# Mutating a minibinder against a Microbacteriaceae TIR domain

The target was a TIR domain-containing protein from Microbacteriaceae, possibly a single domain of a longer chain.

Target sequence: MTKHIFLSFVEEDLALVRLFRGQAKNKKSALEFDDYSVKEPYNSTNATYIRSQISAKIRAASVTIVLIGDDTHKSEWVEWEIAKSVELGNKVIGVRLKAGVITPAALTNVRARVIGWDIDAIVLAIG

Starting minibinder, 92 residues: SEEEKKKYEKESKEALEELFEKSKSKSDKKLLRDSFFSFIQNVILPDPSKVSEESLKFFKEFSKKIIDEADDEEKEELKKKYKEYLKKLKKQ

The predicted pose of the binder on its target:
Amino acid sequence: MTKHIFLSFVEEDLALVRLFRGQAKNKKSALEFDDYSVKEPYNSTNATYIRSQISAKIRAASVTIVLIGDDTHKSEWVEWEIAKSVELGNKVIGVRLKAGVITPAALTNVRARVIGWDIDAIVLAIG
Amino acid sequence: SEEEKKKYEKESKEALEELFEKSKSKSDKKLLRDSFFSFIQNVILPDPSKVSEESLKFFKEFSKKIIDEADDEEKEELKKKYKEYLKKLKKQ
Repeated sequence: MTKHIFLSFVEEDLALVRLFRGQAKNKKSALEFDDYSVKEPYNSTNATYIRSQISAKIRAASVTIVLIGDDTHKSEWVEWEIAKSVELGNKVIGVRLKAGVITPAALTNVRARVIGWDIDAIVLAIG
Repeated sequence: SEEEKKKYEKESKEALEELFEKSKSKSDKKLLRDSFFSFIQNVILPDPSKVSEESLKFFKEFSKKIIDEADDEEKEELKKKYKEYLKKLKKQ
């Protein structure tokens, strides 16, 4: 059964996100990943369009994984993506990409599981 | 599909090279090392068809870069790990 995952992350973490995707896909080939790499400020003139694109991707997924690096907790886009994921009924989990990262308040507020980079545990949490 | 797995494998190798270029602190270099061996263990070794001459060359060259930059205390451990994984890669 194919499992559709929306990945929420900041652009600074893209290299680690690519490594994560490769390992997760290799462990469970039925995982299908989607994301939207936002380079524009949260309040840009294109924000309404960008939100509509992200909403469509989140709606198509059943699980949202927030990949947490050094700057993730500061991202208004990640904060919005977490809120939208909950609104649209996705399971939301956090994954720490490295030691010492700050968990985004939005994840704590919705009591999402936050797991280290342990592919077996993450695949189990996806369900 | 095999095409998707090859795409993710290529992306992973490119990401490892980017991380190597960006790694400055001891913490960053540890993350790089762990990510590299995790990639070999979890992506390359489970699929015998991926243990090609290209994959073996990548493993040898990237390992050398990581070992050359490691501090003296960690070099011996990394060399042992390199030999262990090299043996597994050649058995395929």

The site centered on a helical stretch of the target bearing Ala15, Leu16, Arg18, Leu19, Arg21, Gly22, Gln23, Lys25 and Asn26, along with loop residue Lys98. The binder met it with helices 1 and 2. All structures and binding effects here came from computation, not measurement. Each mutant was built from, and compared with, the best binder so far, called the parent.

## 1. Glu11→Leu + Leu19→Phe + Lys50→Pro

Binder Glu11 formed a salt bridge with target Arg21, binder Leu19 packed on target Ala15 and Leu16, and loop residue Lys50 grazed target Asn26. Introducing these mutations sharply decreased predicted affinity. No reliable pose emerged, and either the lost charge or the added bulk could have contributed.

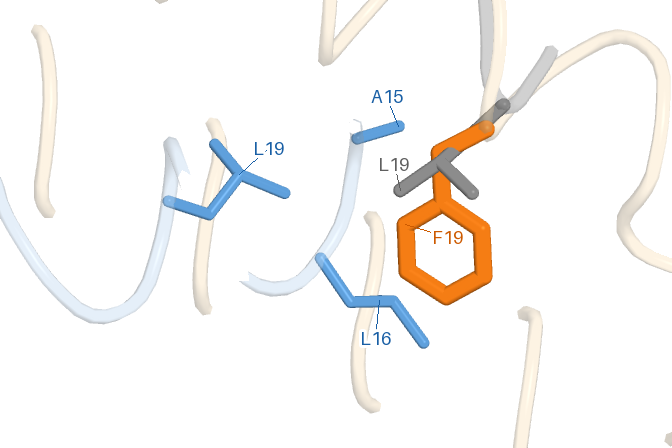
Leu19→Phe beside target Ala15, Leu16 and Leu19, with the old side chain gray, the new one orange and target residues blue. Here and below, any dashes link polar atoms that lie close in one sampled model; only those that persist from model to model count as bonds in the text.

## 2. Leu19→Tyr

Binder Leu19, on helix 1, lay against target Ala15 and Leu16. Tyrosine was a large predicted loss for binding. It kept only the Leu16 contact, suggesting that a rigid ring with a hydroxyl fitted this nonpolar patch poorly.

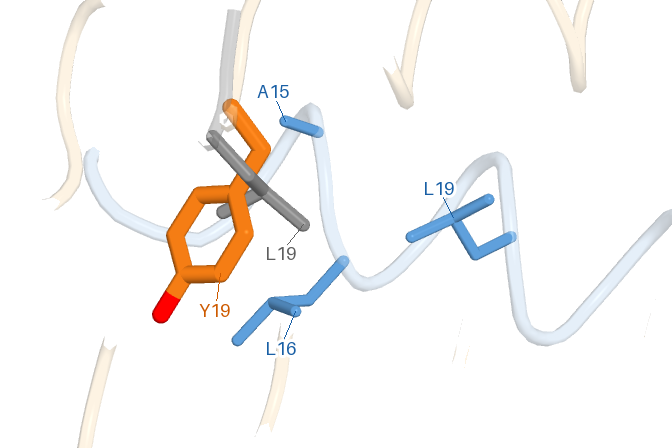
Leu19→Tyr with target Ala15, Leu16 and Leu19.

## 3. Glu18→Pro

Binder Glu18 only brushed target Ala15. The computed change in binding was a steep decrease, with no dependable pose. Proline lacks the backbone hydrogen-bond donor that a helix needs and may have distorted helix 1.

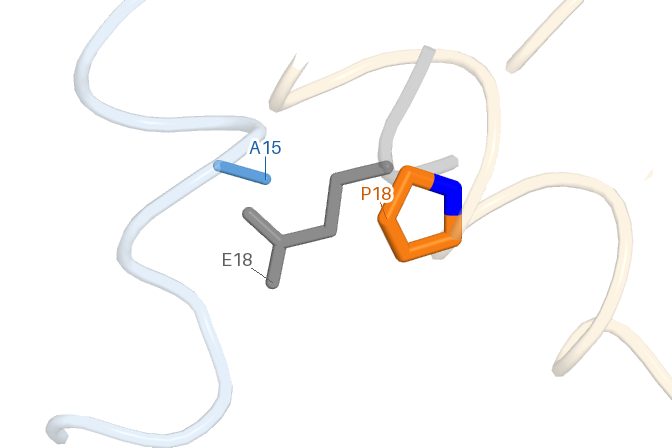
Glu18→Pro near target Ala15.

## 4. Glu4→Leu + Ser12→Arg + Glu18→Phe

Binder Glu4 packed and paired with target Lys25, close to the like-charged target Glu32. Ser12 skimmed target Arg18, Leu19 and Gly22, and Glu18 grazed target Ala15. In the model, this combination seemed to hurt binding badly. The mutant could not be placed confidently. Removing two acids and adding a base plausibly suited this positively charged site poorly.

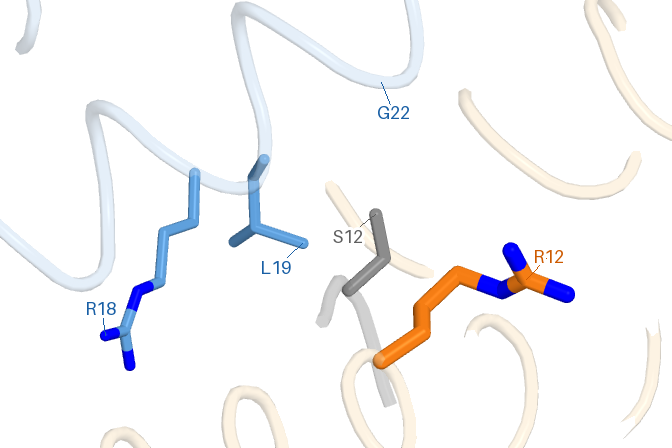
Ser12→Arg laid onto the parent's pose, with target Arg18, Leu19 and Gly22.

## 5. Glu4→Pro + Leu16→Met + Val43→Ile

Binder Glu4 paired with target Lys25, binder Leu16 packed on target Leu19, and Val43 of helix 2 rested on target Gln23. Introducing the three mutations decreased predicted affinity. Met16 still met target Leu19, as binder Leu19 now did, and Ile43 packed on target Asn26 instead of Gln23. Pro4 gave up the salt bridge, a possible cause that was not isolated.

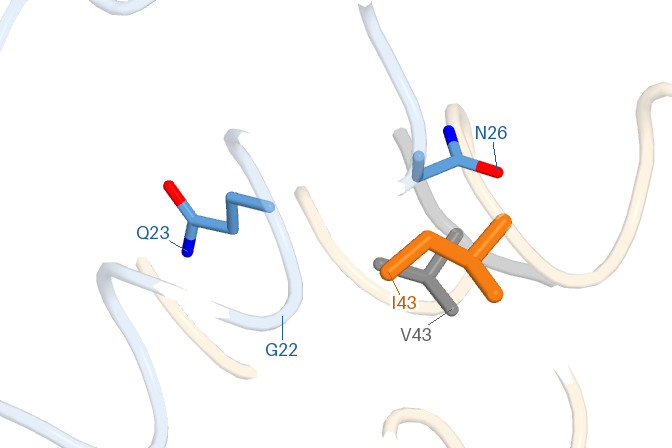
Val43→Ile with target Gly22, Gln23 and Asn26.

## 6. Leu19→Gly

Binder Leu19 covered target Ala15 and Leu16. Glycine was a heavy computed loss for binding and left no trustworthy pose. Given the tyrosine result, this position appeared to need a medium-sized nonpolar side chain, though glycine may also have loosened the helix.

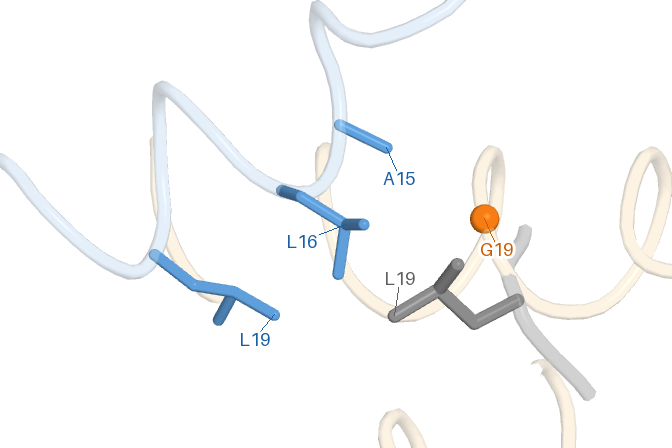
Leu19→Gly with target Ala15, Leu16 and Leu19.

## 7. Glu11→Asn + Ser12→Gly + Val43→Asp

Binder Glu11 bridged to target Arg21, Ser12 lightly touched target Arg18, Leu19 and Gly22, and Val43 packed on target Gln23. The predicted effect on binding was a large decrease, and the pose became uncertain. The mutant neutralized an acid, put glycine in a helix and charged a packing position, and any of these could have mattered.

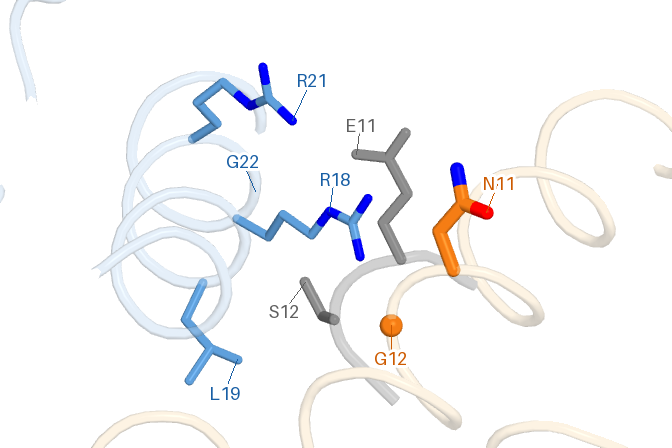
Glu11→Asn + Ser12→Gly laid onto the parent's pose, with target Arg18, Leu19, Arg21 and Gly22.

## 8. Phe39→Gly

Binder Phe39, on helix 2, made only slight contact with target Gln23. Glycine seemed to hurt modelled binding severely. Binder Ile40 now packed on target Leu19 and Val43 on target Gly22, but Asn42 lost its backbone hydrogen bond to target Asn26. The rearrangement suggested that the ring helped seat helix 2.

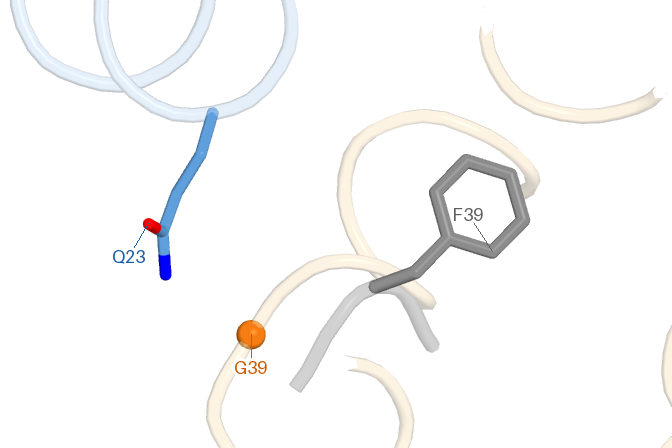
Phe39→Gly beside target Gln23.

## 9. Ser38→Leu + Asn42→Ser + Pro46→His

Binder Ser38 hydrogen-bonded to target Gln23, Asn42 made a backbone hydrogen bond with target Asn26, and loop residue Pro46 grazed that same asparagine. Introducing this set lowered expected affinity. Ser42 and His46 preserved the old contacts, while Leu38 could only pack on target Gln23. The missing hydrogen bond was a plausible cost.

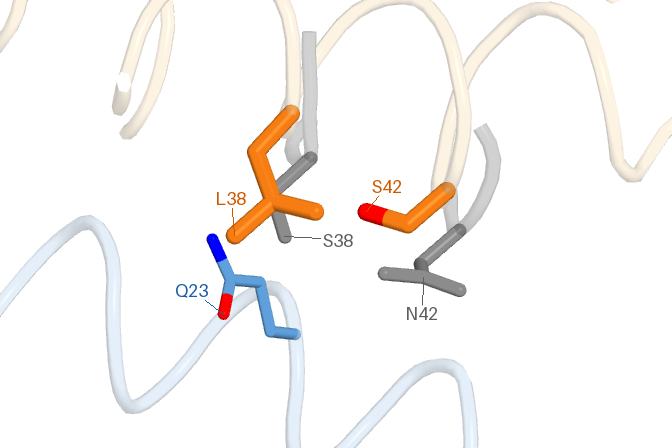
Ser38→Leu + Asn42→Ser with target Gln23.

## 10. Asn42→Ser

Binder Asn42 was linked to target Asn26 by a backbone hydrogen bond. Serine alone was a large predicted loss for binding, with no convincing pose. The contacts did not explain why, since Ser42 had kept that bond in mutant 9.

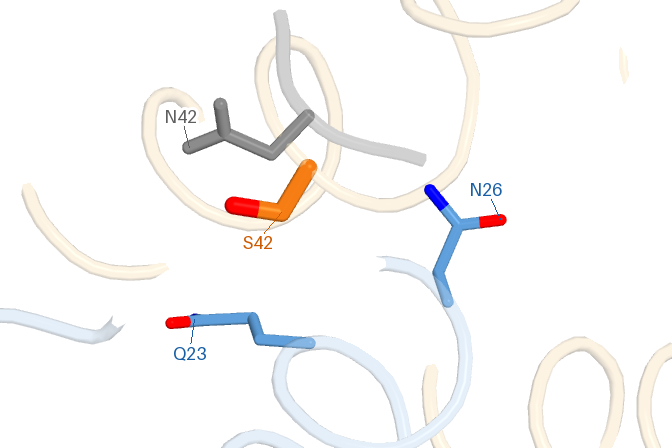
Asn42→Ser with target Gln23 and Asn26.

## 11. Ser12→Arg

Binder Ser12 sat just within reach of target Arg18, Leu19 and Gly22. The computed change in binding was a sharp drop, again without a reliable pose. A long cation probably crowded the target helix or repelled its arginines, which could also account for mutant 4.

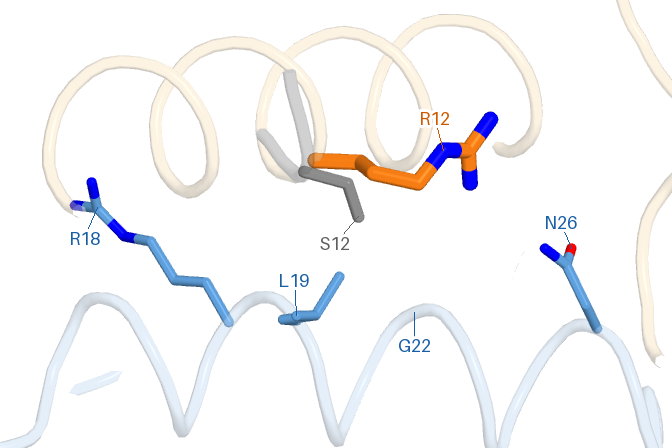
Ser12→Arg with target Arg18, Leu19, Gly22 and Asn26.

## 12. Glu4→Leu + Phe36→Tyr + Ser38→Phe

Binder Glu4 paired with target Lys25, Phe36 had no lasting target contact, and Ser38 hydrogen-bonded to target Gln23. The trio seemed to hurt predicted binding. Leu4 and Phe38 merely packed on their old partners, and Tyr36 stayed out of contact. Binder Leu19 gained target Leu19 and Leu31 gained target Trp117, while Tyr8 lost target Arg21. The new packing apparently did not repay the lost polar bonds.

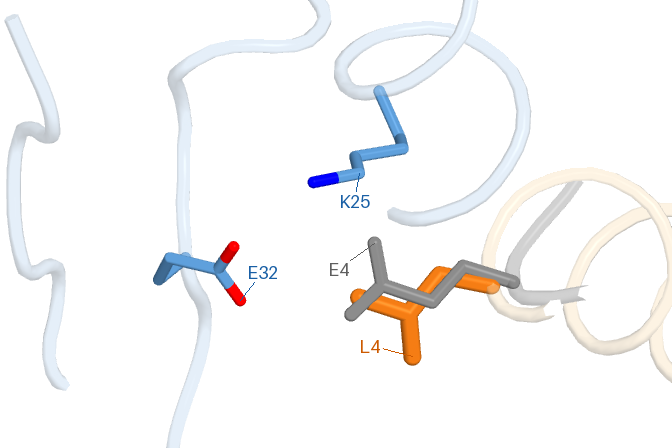
Glu4→Leu with target Lys25 and Glu32.

## 13. Ser38→Phe

The hydroxyl of binder Ser38 offered target Gln23 a hydrogen-bond partner. Introducing phenylalanine alone greatly decreased computed affinity. The ring packed on the glutamine but, like Leu38 earlier, could not replace the bond, which was the likely cost. Why mutant 12 suffered less was unclear.

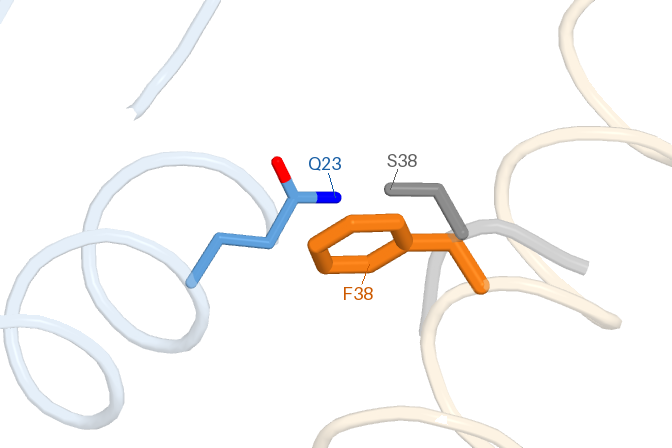
Ser38→Phe against target Gln23.

## 14. Glu18→Pro + Pro46→Val + Lys50→Arg

Binder Glu18 grazed target Ala15, while Pro46 and Lys50 grazed target Asn26. Together the mutations were a predicted loss for binding. Val46 kept its light touch, but Pro18 and Arg50 had no steady partner. Binder Ala15 lost target Leu19, and binder Leu19 lost target Ala15. This fitted a disturbed helix 1, without explaining why proline alone had fared worse.

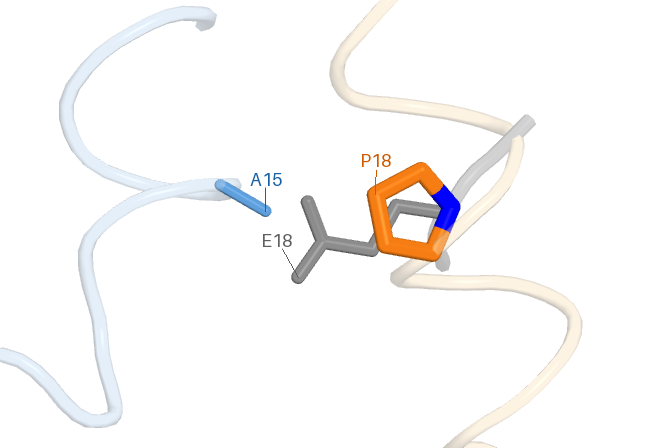
Glu18→Pro near target Ala15.

## 15. Tyr8→Phe + Leu31→Arg + Lys50→Arg

Binder Tyr8 lay across target Arg21, Gly22 and Lys25, Leu31 of helix 2 packed on target Leu16 and Lys98, and Lys50 brushed target Asn26. The modelled effect on binding was a large decrease, leaving the pose unresolved. An arginine between a leucine and a lysine looked unfavorable, but the missing tyrosine hydroxyl could not be excluded.

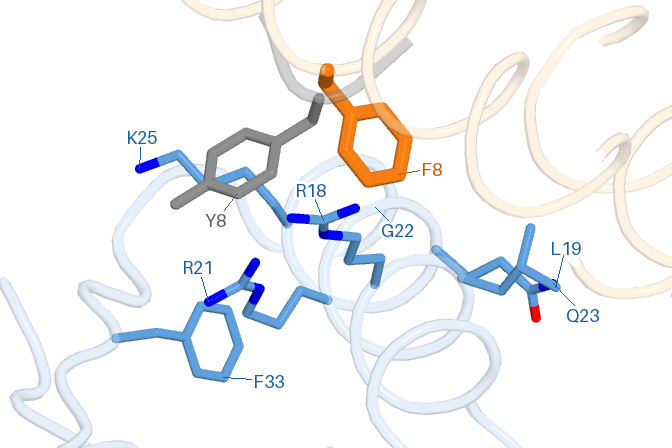
Tyr8→Phe laid onto the parent's pose, with target residues including Arg21, Gly22 and Lys25.

## 16. Glu18→Asp + Leu31→Ala + Phe39→Ala

Binder Glu18 and Phe39 lightly touched target Ala15 and Gln23, respectively, and Leu31 packed on target Leu16 and Lys98. These mutations seemed to hurt computed binding greatly. No credible pose was found, perhaps because the alanines stripped nonpolar bulk from helix 2.

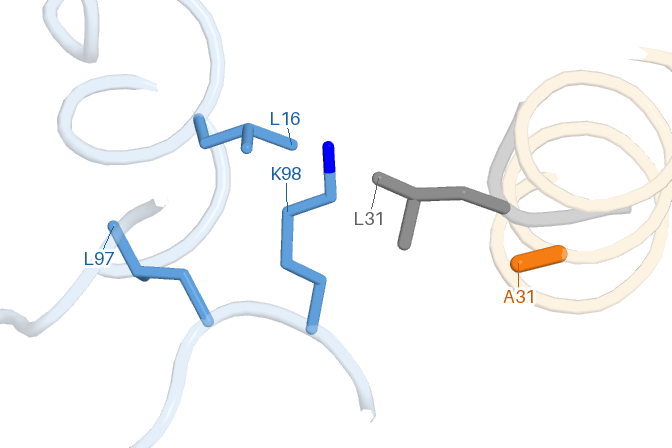
Leu31→Ala laid onto the parent's pose, with target Leu16, Leu97 and Lys98.

## 17. Glu11→Asp

Binder Glu11 held a salt bridge with target Arg21. Introducing aspartate increased predicted affinity, and this mutant became the parent. Asp11 kept that bridge while also packing and pairing with target Arg18. The shorter side chain apparently placed its charge where both arginines could share it.

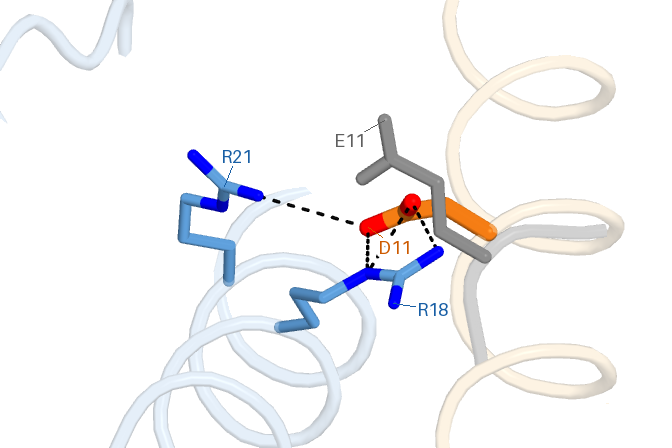
Glu11→Asp with target Arg18 and Arg21.

## 18. Asp28→Glu + Val43→Met + Glu69→Ser

In the new parent, binder Asp28 paired with target Lys98, Val43 packed on target Gln23 and Asn26, and Glu69 of helix 3 had no steady target contact. The combination was a large predicted gain for binding and was carried forward.

Met43 extended its packing to target Gly22. Binder Phe39 now packed on target Leu19, and Asn42 packed on and hydrogen-bonded to target Gln23. Neither Glu28 nor Ser69 held the target, and Lys50 lost a hydrogen bond to target Asn26. Flexible methionine may have filled the space over the glycine and settled helix 2, but no mutant isolated its contribution.

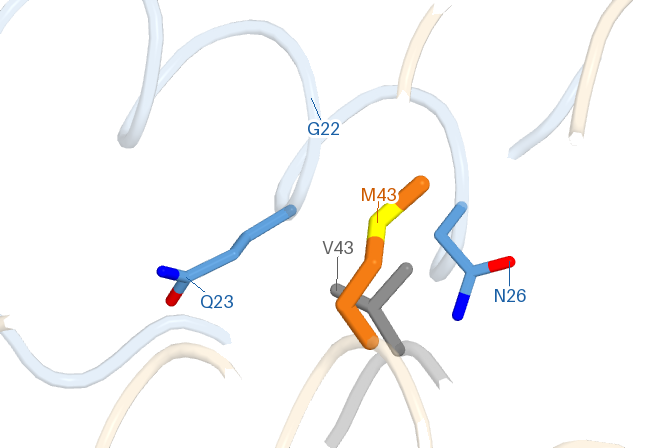
Val43→Met with target Gly22, Gln23 and Asn26.

## The resulting design

The best design carried Glu11→Asp + Asp28→Glu + Val43→Met + Glu69→Ser. It was predicted to bind far better than the starting binder, with a confidently modelled interface.

Final sequence: SEEEKKKYEKDSKEALEELFEKSKSKSEKKLLRDSFFSFIQNMILPDPSKVSEESLKFFKEFSKKIIDSADDEEKEELKKKYKEYLKKLKKQ

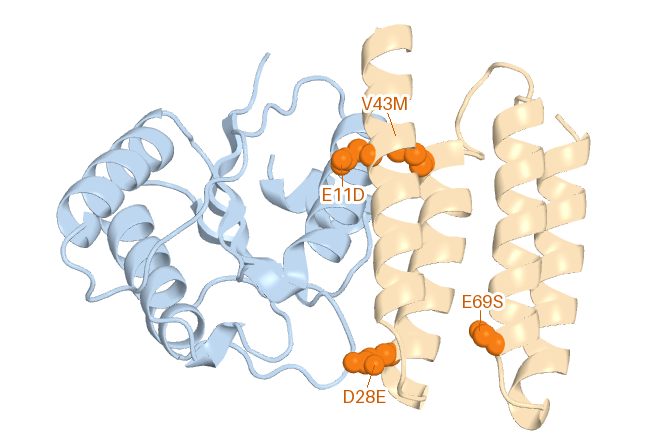
The final complex, with the target pale blue, the binder pale orange and side chains that differ from the start as orange spheres.

## What this target wants

The predictions favored acids on helix 1 facing the target's basic residues, above all Asp11 against target Arg18 and Arg21. In the final model, binder Glu14 and Glu18 also paired with target Arg18, and Glu4 with target Lys25. Binder Tyr8 covered target Arg21, Gly22 and Lys25.

Over target Ala15, Leu16 and Leu19, the models favored nonpolar side chains: the binder's own Ala15, Leu16 and especially Leu19, joined by Leu31 and Phe39. Target Gln23 and Asn26 suited polar partners, binder Ser38 and Asn42, with Met43 packing alongside. Support for methionine, like that for Glu4, Tyr8 and Leu31, came only from contacts and combined mutations. The salt bridge to target Lys98 appeared dispensable.

The predictions disfavored arginine at binder position 12, proline at 18, tyrosine or glycine at 19, bulky nonpolar groups at 38, glycine at 39 and serine at 42.